# Substitutions in an antibody Fv against a DUF3846 protein

The target was a DUF3846 domain-containing protein from Enterobacteriaceae.

Target sequence: MALLISADDRITRLSPLDLEGSRDNDGAFSLADMQQLVGGYIEAVKLNPVIVHENIRYCWLIINEEGKLLSLPVNKNATLLVKSVISPGDYIVGNALMLEETEFQ

Starting Fv, with heavy (HC) and light (LC) chains each numbered sequentially: VH: EVQLQESGPSLVKPSQTLSLTCSVTGDSDTSGHWNWIRKFPGNKLEYMGYISSSGRTSYNPSLESRISITRDTSKNQYYLQLNSVTTEDTATYFCARNRAFDDRWYWGQGTTLTVSS VL: QAVVTQESALTTSPGETVTLTCRSSTGAVTTSHYANWVQEKPDHLFTGLIGGTSSRIPGVPARFSGSLIGDKAALTITGAQTEDEAIYFCALAYGGNLVFGGGTKLTVL

Every structure and binding outcome here came from prediction rather than measurement.

## Trial 1: HC S52G

HC S52G removed a CDR-H2 hydroxyl that hydrogen-bonded to target E65. Per the model, binding moved downward relative to the starting design, which remained the template, the best design so far. The variant could not be placed reliably, but the missing bond or a more flexible loop may have been responsible.

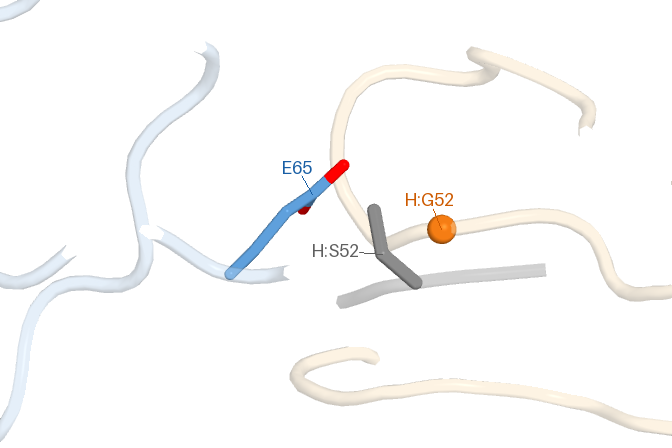
HC S52G beside target E65, with the old side chain in gray, the new residue in orange and the target in blue. Throughout, dashed lines are the polar contacts of just the one model drawn; the discussion ignores those that don't recur across predictions.

## Trial 2: HC S31K/Y50K

HC S31K/Y50K introduced two lysines. HC S31 had rested against target E43, while HC Y50 had hydrogen-bonded to target E65 and E66. The prediction was that binding fell sharply, and the template stayed. No dependable pose emerged, but placing positive charges near glutamates was apparently not enough to replace the original contacts.

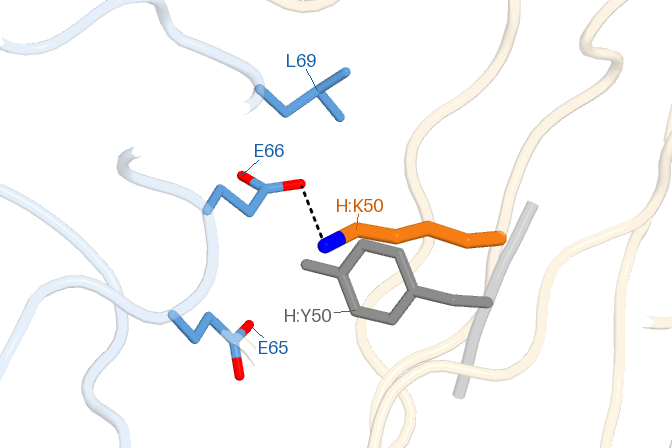
HC Y50K with target E65, E66 and L69.

## Trial 3: HC G32R/F101E

HC G32R/F101E changed a glycine whose backbone bonded to target E43 and a CDR-H3 ring that lay against target V45, I86, D90 and I92. Severe impairment was the probable result, and the pair was dropped. The binding geometry was uncertain. Glutamate would suit a largely hydrophobic patch with an acidic edge poorly, though the arginine could also have crowded CDR-H1.

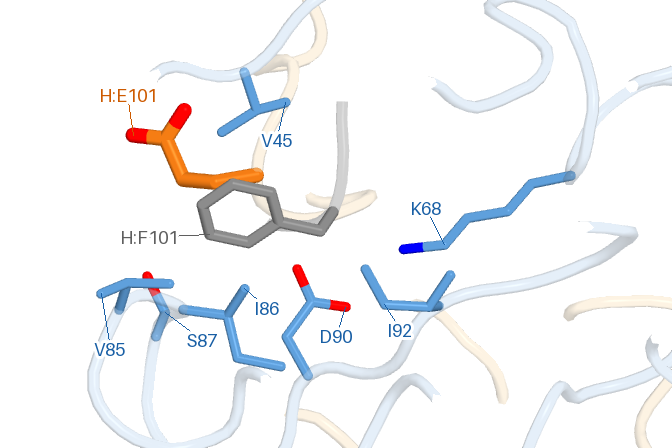
HC F101E among target residues including V45, I86, D90 and I92.

## Trial 4: HC S54K

HC S54K lengthened a CDR-H2 residue that only grazed target E65. Modelled binding moved downward, leaving the template unchanged. With no trustworthy pose and so little contact to lose, the cause remained unclear.

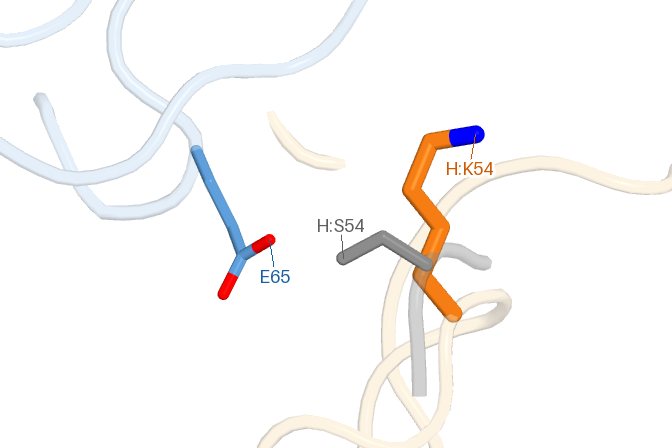
HC S54K near target E65.

## Trial 5: HC F101A/LC Y34R

HC F101A/LC Y34R replaced two aromatics. HC F101 had covered the patch around target V45 and I86. LC Y34 had nestled among target K68, S71, L72, V74, Y91 and V93, bonding to the backbone of L72 and V74. The call was a steep fall in predicted binding, so neither was kept. The model settled on no clear pose, and losing either ring's packing could have contributed.

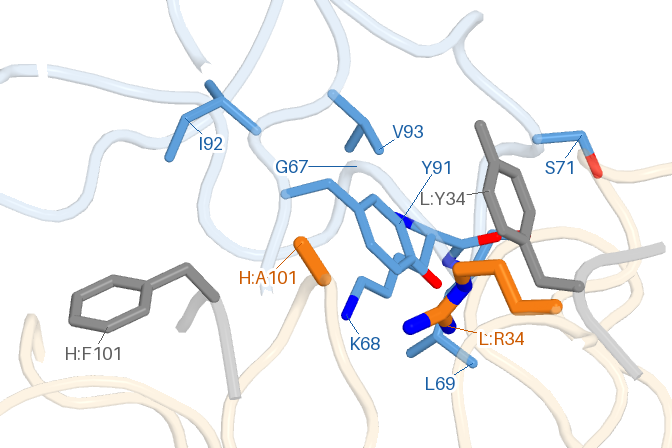
HC F101A/LC Y34R laid onto the template's pose, with target residues including K68, Y91, I92 and V93.

## Trial 6: HC Y50R/S58G

HC Y50R/S58G removed two CDR-H2 hydroxyls, both bonded to target E66 and the tyrosine's also to E65. Impairment was predicted, and the template stood. The new contacts could not be assigned with confidence, but arginine's charge seemingly did not make up for what the pair removed.

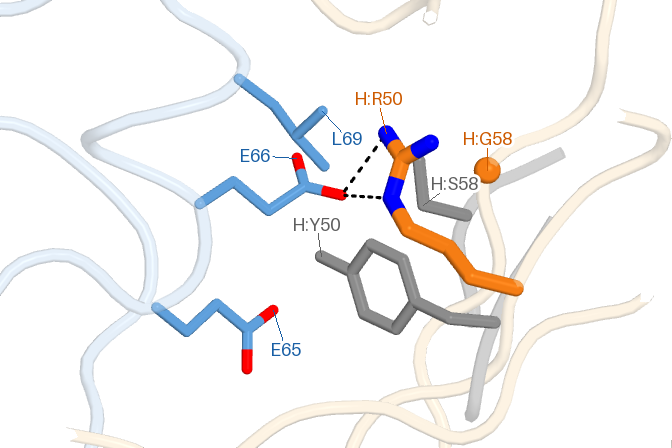
HC Y50R/S58G with target E65, E66 and L69.

## Trial 7: LC S32R/G95N

LC S32R/G95N altered two residues that made hydrogen bonds through their backbones, LC S32 in CDR-L1 to target S71 and LC G95 in CDR-L3 to target L69. In the model, binding moved upward, and the variant became the template.

Both backbone bonds survived. LC R32 also bonded to the backbone of target S71 and lay along S71 and P73. Its longer reach over this loop plausibly helped, although neither substitution was tested alone.

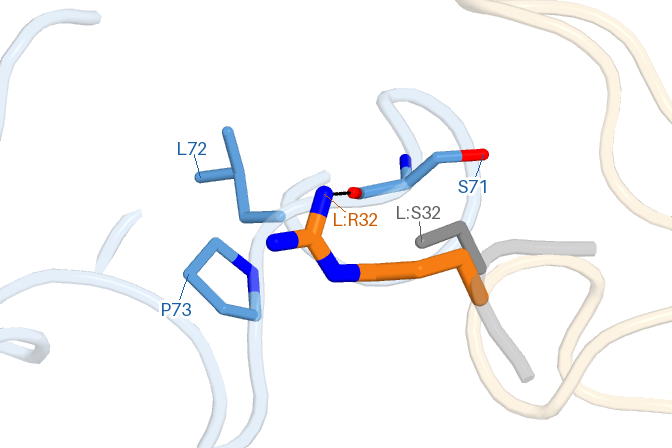
LC S32R with target S71, L72 and P73.

## Trial 8: HC H33L

HC H33L replaced a CDR-H1 histidine that hydrogen-bonded to the backbone of target E65. Predicted binding was up, and the leucine joined the template.

HC L33 now met target L69, which lost its contact with LC L98. Nearby, HC S52 settled against target E65, and HC S54 gained packing with target Y41 and a hydrogen bond to E65. A nonpolar side chain and a closer fit of CDR-H2 probably outweighed the lost bond.

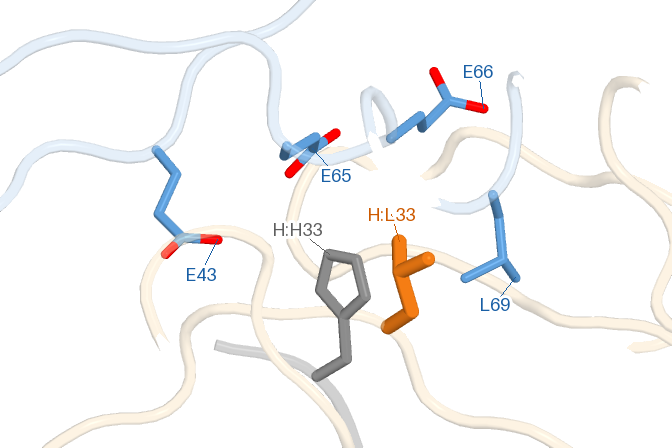
HC H33L with target E43, E65, E66 and L69.

## Trial 9: HC D102Y/LC Y94D

HC D102Y/LC Y94D changed two residues with only glancing contacts, HC D102 to target D90 and LC Y94 to target L69 and S71. The prediction was a probable wash, so the template was retained.

Both new side chains stayed peripheral. HC R99 gained a salt bridge to target E43 while HC D103 lost one to target K68, changes that may have cancelled out.

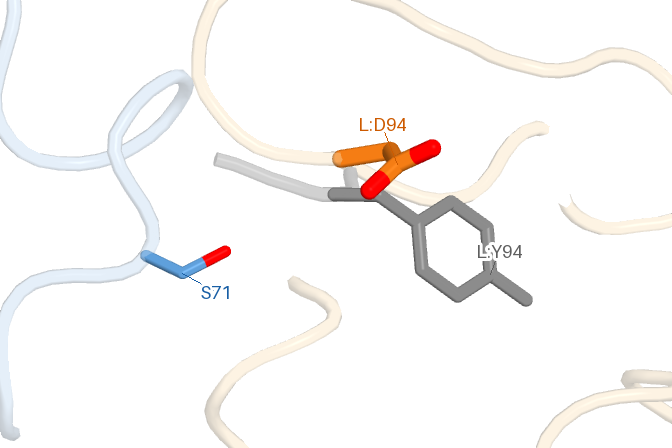
LC Y94D near target S71.

## Trial 10: LC Y34R/A93R

In the current template, LC Y34 touched target K68 and L69, and LC A93 also touched L69. After LC Y34R/A93R, computed binding moved far downward, and the pair was discarded.

LC R34 bonded to target Y91 but brought positive charge close to target K68, which lost its salt bridge with HC D103. LC R93 lay against the hydrophobic target L69. Repulsion and the cost of burying charge were both plausible causes.

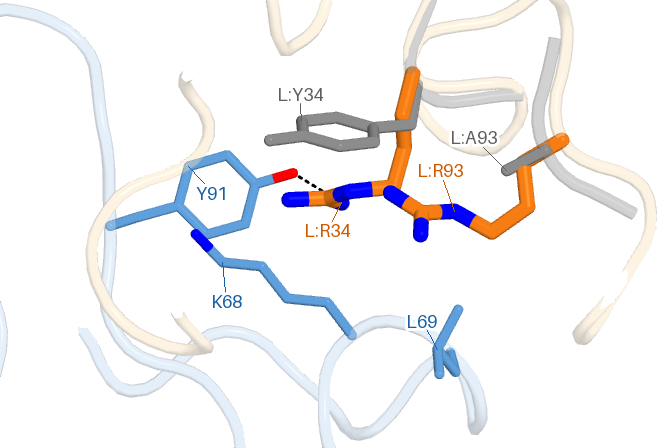
LC Y34R/A93R with target K68, L69 and Y91, the old binder laid onto the new pose.

## Trial 11: LC G96R

LC G96R added a side chain where CDR-L3 made a backbone-to-backbone hydrogen bond with target L69. The model called binding flat, and the template kept its glycine.

The arginine preserved that bond, touched target E66 and L70, and formed a salt bridge with E66. The cost of desolvating and ordering a long charged side chain may have offset these additions.

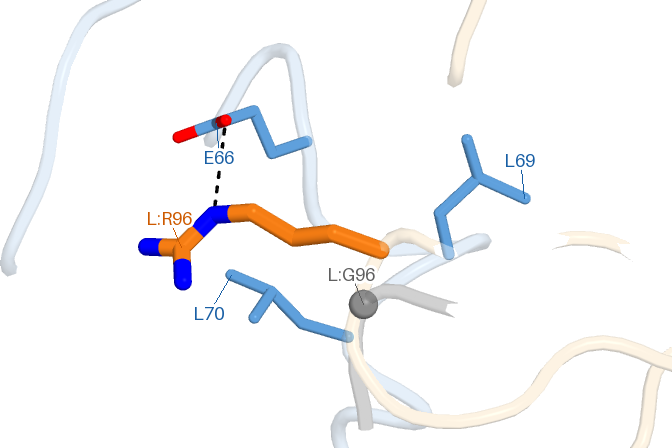
LC G96R with target E66, L69 and L70.

## Trial 12: HC D103Y/LC Y34S

HC D103Y/LC Y34S replaced an aspartate that paired with target K68, close to the like-charged target D90, and the ring beside target K68 and L69. A large impairment was predicted, and neither was carried forward.

The pose shifted. HC Y103 contacted target K68 and bonded to D90 and Y91, while LC S34 reached target S71 and the L70 backbone. These contacts apparently could not replace the salt bridge, the LC ring and the CDR-H2 contacts lost in the shift.

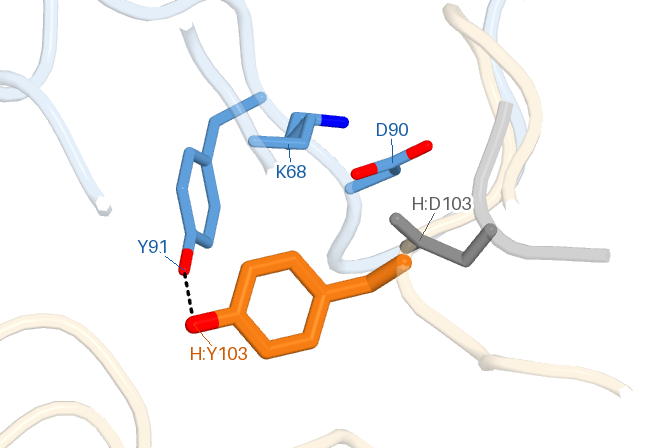
HC D103Y with target K68, D90 and Y91.

## Trial 13: HC Y50W/R56N

HC Y50 hydrogen-bonded to target E66 and leaned on E66 and L69, while HC R56 touched target Y41 and formed a salt bridge with E66. With HC Y50W/R56N, modelled binding moved downward, and the template held.

HC W50 spread over target E66, L69 and L70 without the hydrogen bond. HC N56 kept its packing but traded the salt bridge for a hydrogen bond. Weaker polar pairing with target E66 was a likely explanation.

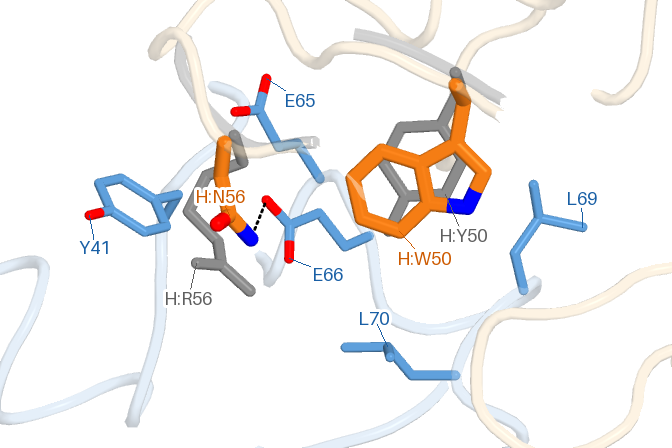
HC Y50W/R56N with target Y41, E65, E66, L69 and L70.

## Trial 14: HC Y50V/LC A93N

HC Y50V/LC A93N changed two neighbors of target L69, including the tyrosine bonded to target E66. Predicted binding was down, so the pair was set aside.

HC V50 scarcely reached target L69, and HC L33 lost contact with it. LC N93 still touched it and bonded to the backbone of target K68 and L69. Thinner packing and the missing bond to target E66 probably outweighed those gains.

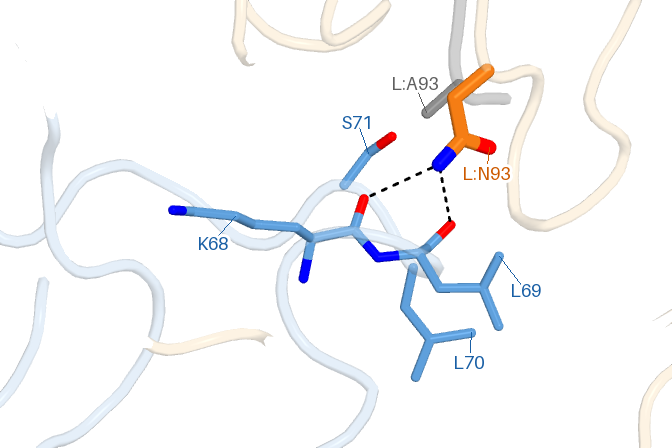
LC A93N with target K68, L69, L70 and S71.

## Trial 15: HC D102S/LC S55H

HC D102S/LC S55H changed two residues facing target D90, which HC D102 brushed from CDR-H3 and LC S55 contacted from CDR-L2. A large improvement was predicted, and this variant became the template.

HC S102 hydrogen-bonded to target D90 and, through its backbone, to K68. LC H55 lay against target G89 and D90, bonding to D90 and the backbone of P88 and G89. HC R99 and A100 engaged target E43, and HC L33 moved from target L69 to E65, although some CDR-H2 packing was lost. Giving target D90 two hydrogen-bond partners while removing a nearby acid likely helped, but the substitutions' shares could not be separated.

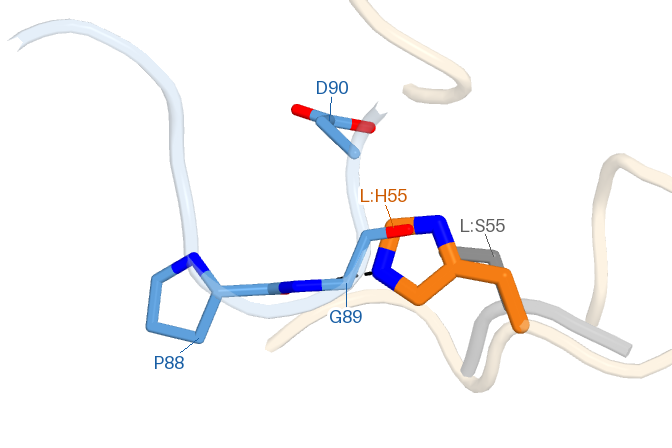
LC S55H with target P88, G89 and D90, the old binder laid onto the new pose.

## Trial 16: HC F101Q/LC L98F

HC F101Q/LC L98F replaced the ring on target V45 and I86 and a leucine against target L69. Per the model, binding moved steeply downward, and the template was unchanged.

LC F98 still touched target L69. HC Q101 instead moved to target I63 and V93, with hydrogen bonds to N64, K68 and V93. Leaving the hydrophobic patch was a likely cost, consistent with the other HC F101 variants, though each carried a second substitution.

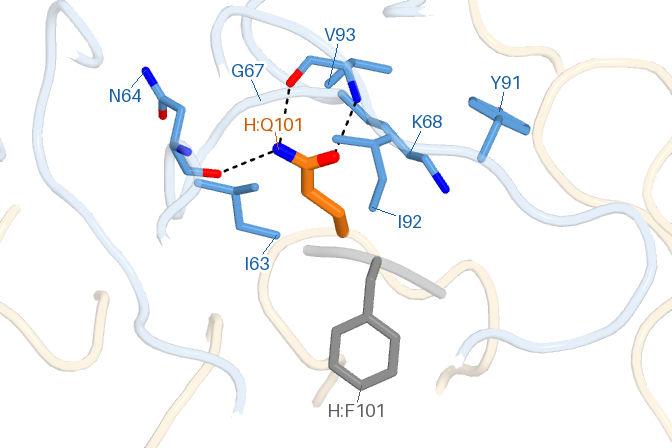
HC F101Q among target residues including I63, N64, K68 and V93.

## Trial 17: HC D103G

HC D103G removed a side chain that formed a salt bridge with target K68, bonded to and touched target Y91, and sat near the negative target D90. The call was that predicted binding fell greatly, so the aspartate stayed.

Glycine kept only the backbone bond to target D90, and HC R99 and A100 lost contacts with target E43. The aspartate's pairing and its support of CDR-H3 seemed to matter much more than any repulsion.

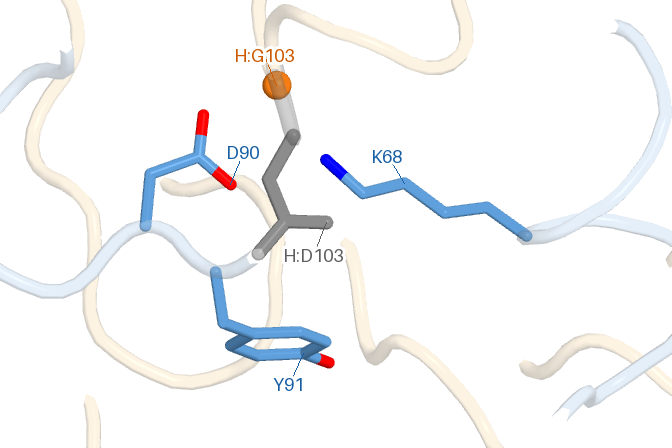
HC D103G with target K68, D90 and Y91.

## Trial 18: HC S102P

HC S102P replaced the serine that bonded to target D90 through its hydroxyl and to target K68 through its backbone. Severe impairment was the probable outcome, and the template kept its serine.

Proline made neither bond and only skimmed target D90, while HC A100 lost packing with target E43 and I63. Lacking both a hydroxyl and a backbone NH, the rigid residue probably disturbed the fit of the whole loop.

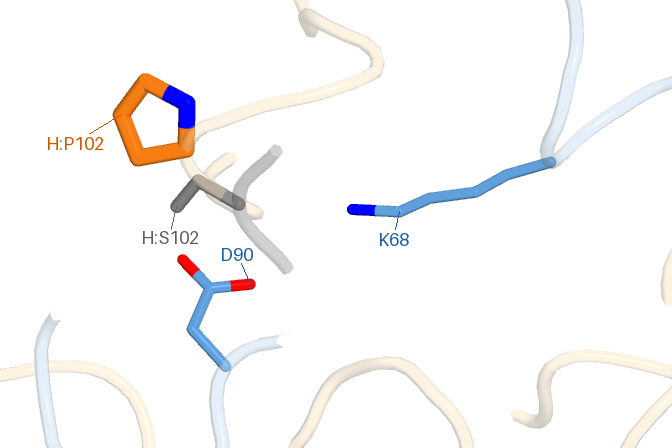
HC S102P with target K68 and D90.

## The final design and the target's preferences

The best design came from trial 15 and carried HC H33L/D102S and LC S32R/S55H/G95N. It was predicted to bind far better than the start, with a confidently modelled interface.

Final sequence: VH: EVQLQESGPSLVKPSQTLSLTCSVTGDSDTSGLWNWIRKFPGNKLEYMGYISSSGRTSYNPSLESRISITRDTSKNQYYLQLNSVTTEDTATYFCARNRAFSDRWYWGQGTTLTVSS VL: QAVVTQESALTTSPGETVTLTCRSSTGAVTTRHYANWVQEKPDHLFTGLIGGTSHRIPGVPARFSGSLIGDKAALTITGAQTEDEAIYFCALAYNGNLVFGGGTKLTVL

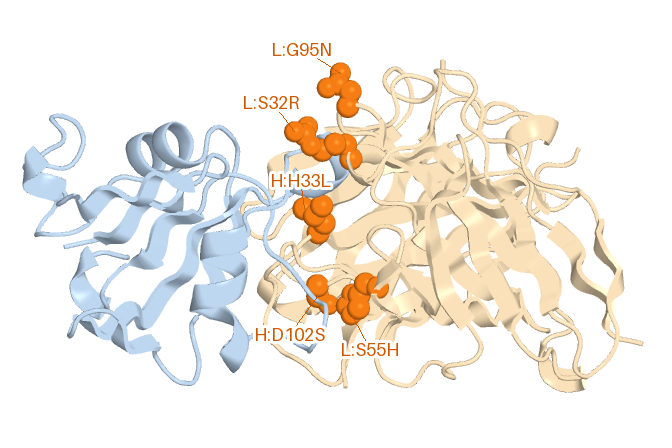
The whole final complex, with the target in pale blue, the binder in pale orange and side chains that differ from the start as orange spheres.

The predictions favored a CDR-H3 fitted around target K68, D90 and Y91, with aspartate at HC 103 and a small hydrogen-bond donor, serine, at HC 102. They also favored aromatics at HC 101, against target V45 and I86, and at LC 34, between target K68, the S71 to V74 loop and Y91, although that evidence came only from paired substitutions.

Around target E65, E66 and L69, the preferred set was leucine at HC 33, serines at HC 52 and 54 and, on paired evidence, tyrosine at HC 50. Arginine at LC 32 and histidine at LC 55 reached the backbone of target loops, each as part of a favorable pair.

The predictions disfavored glycine at HC 52 or 103, proline at HC 102, and variants that gave up the aromatic contacts or put arginines against target K68 and L69. Adding positive charge near the target's glutamates brought no predicted gain, even when a salt bridge formed.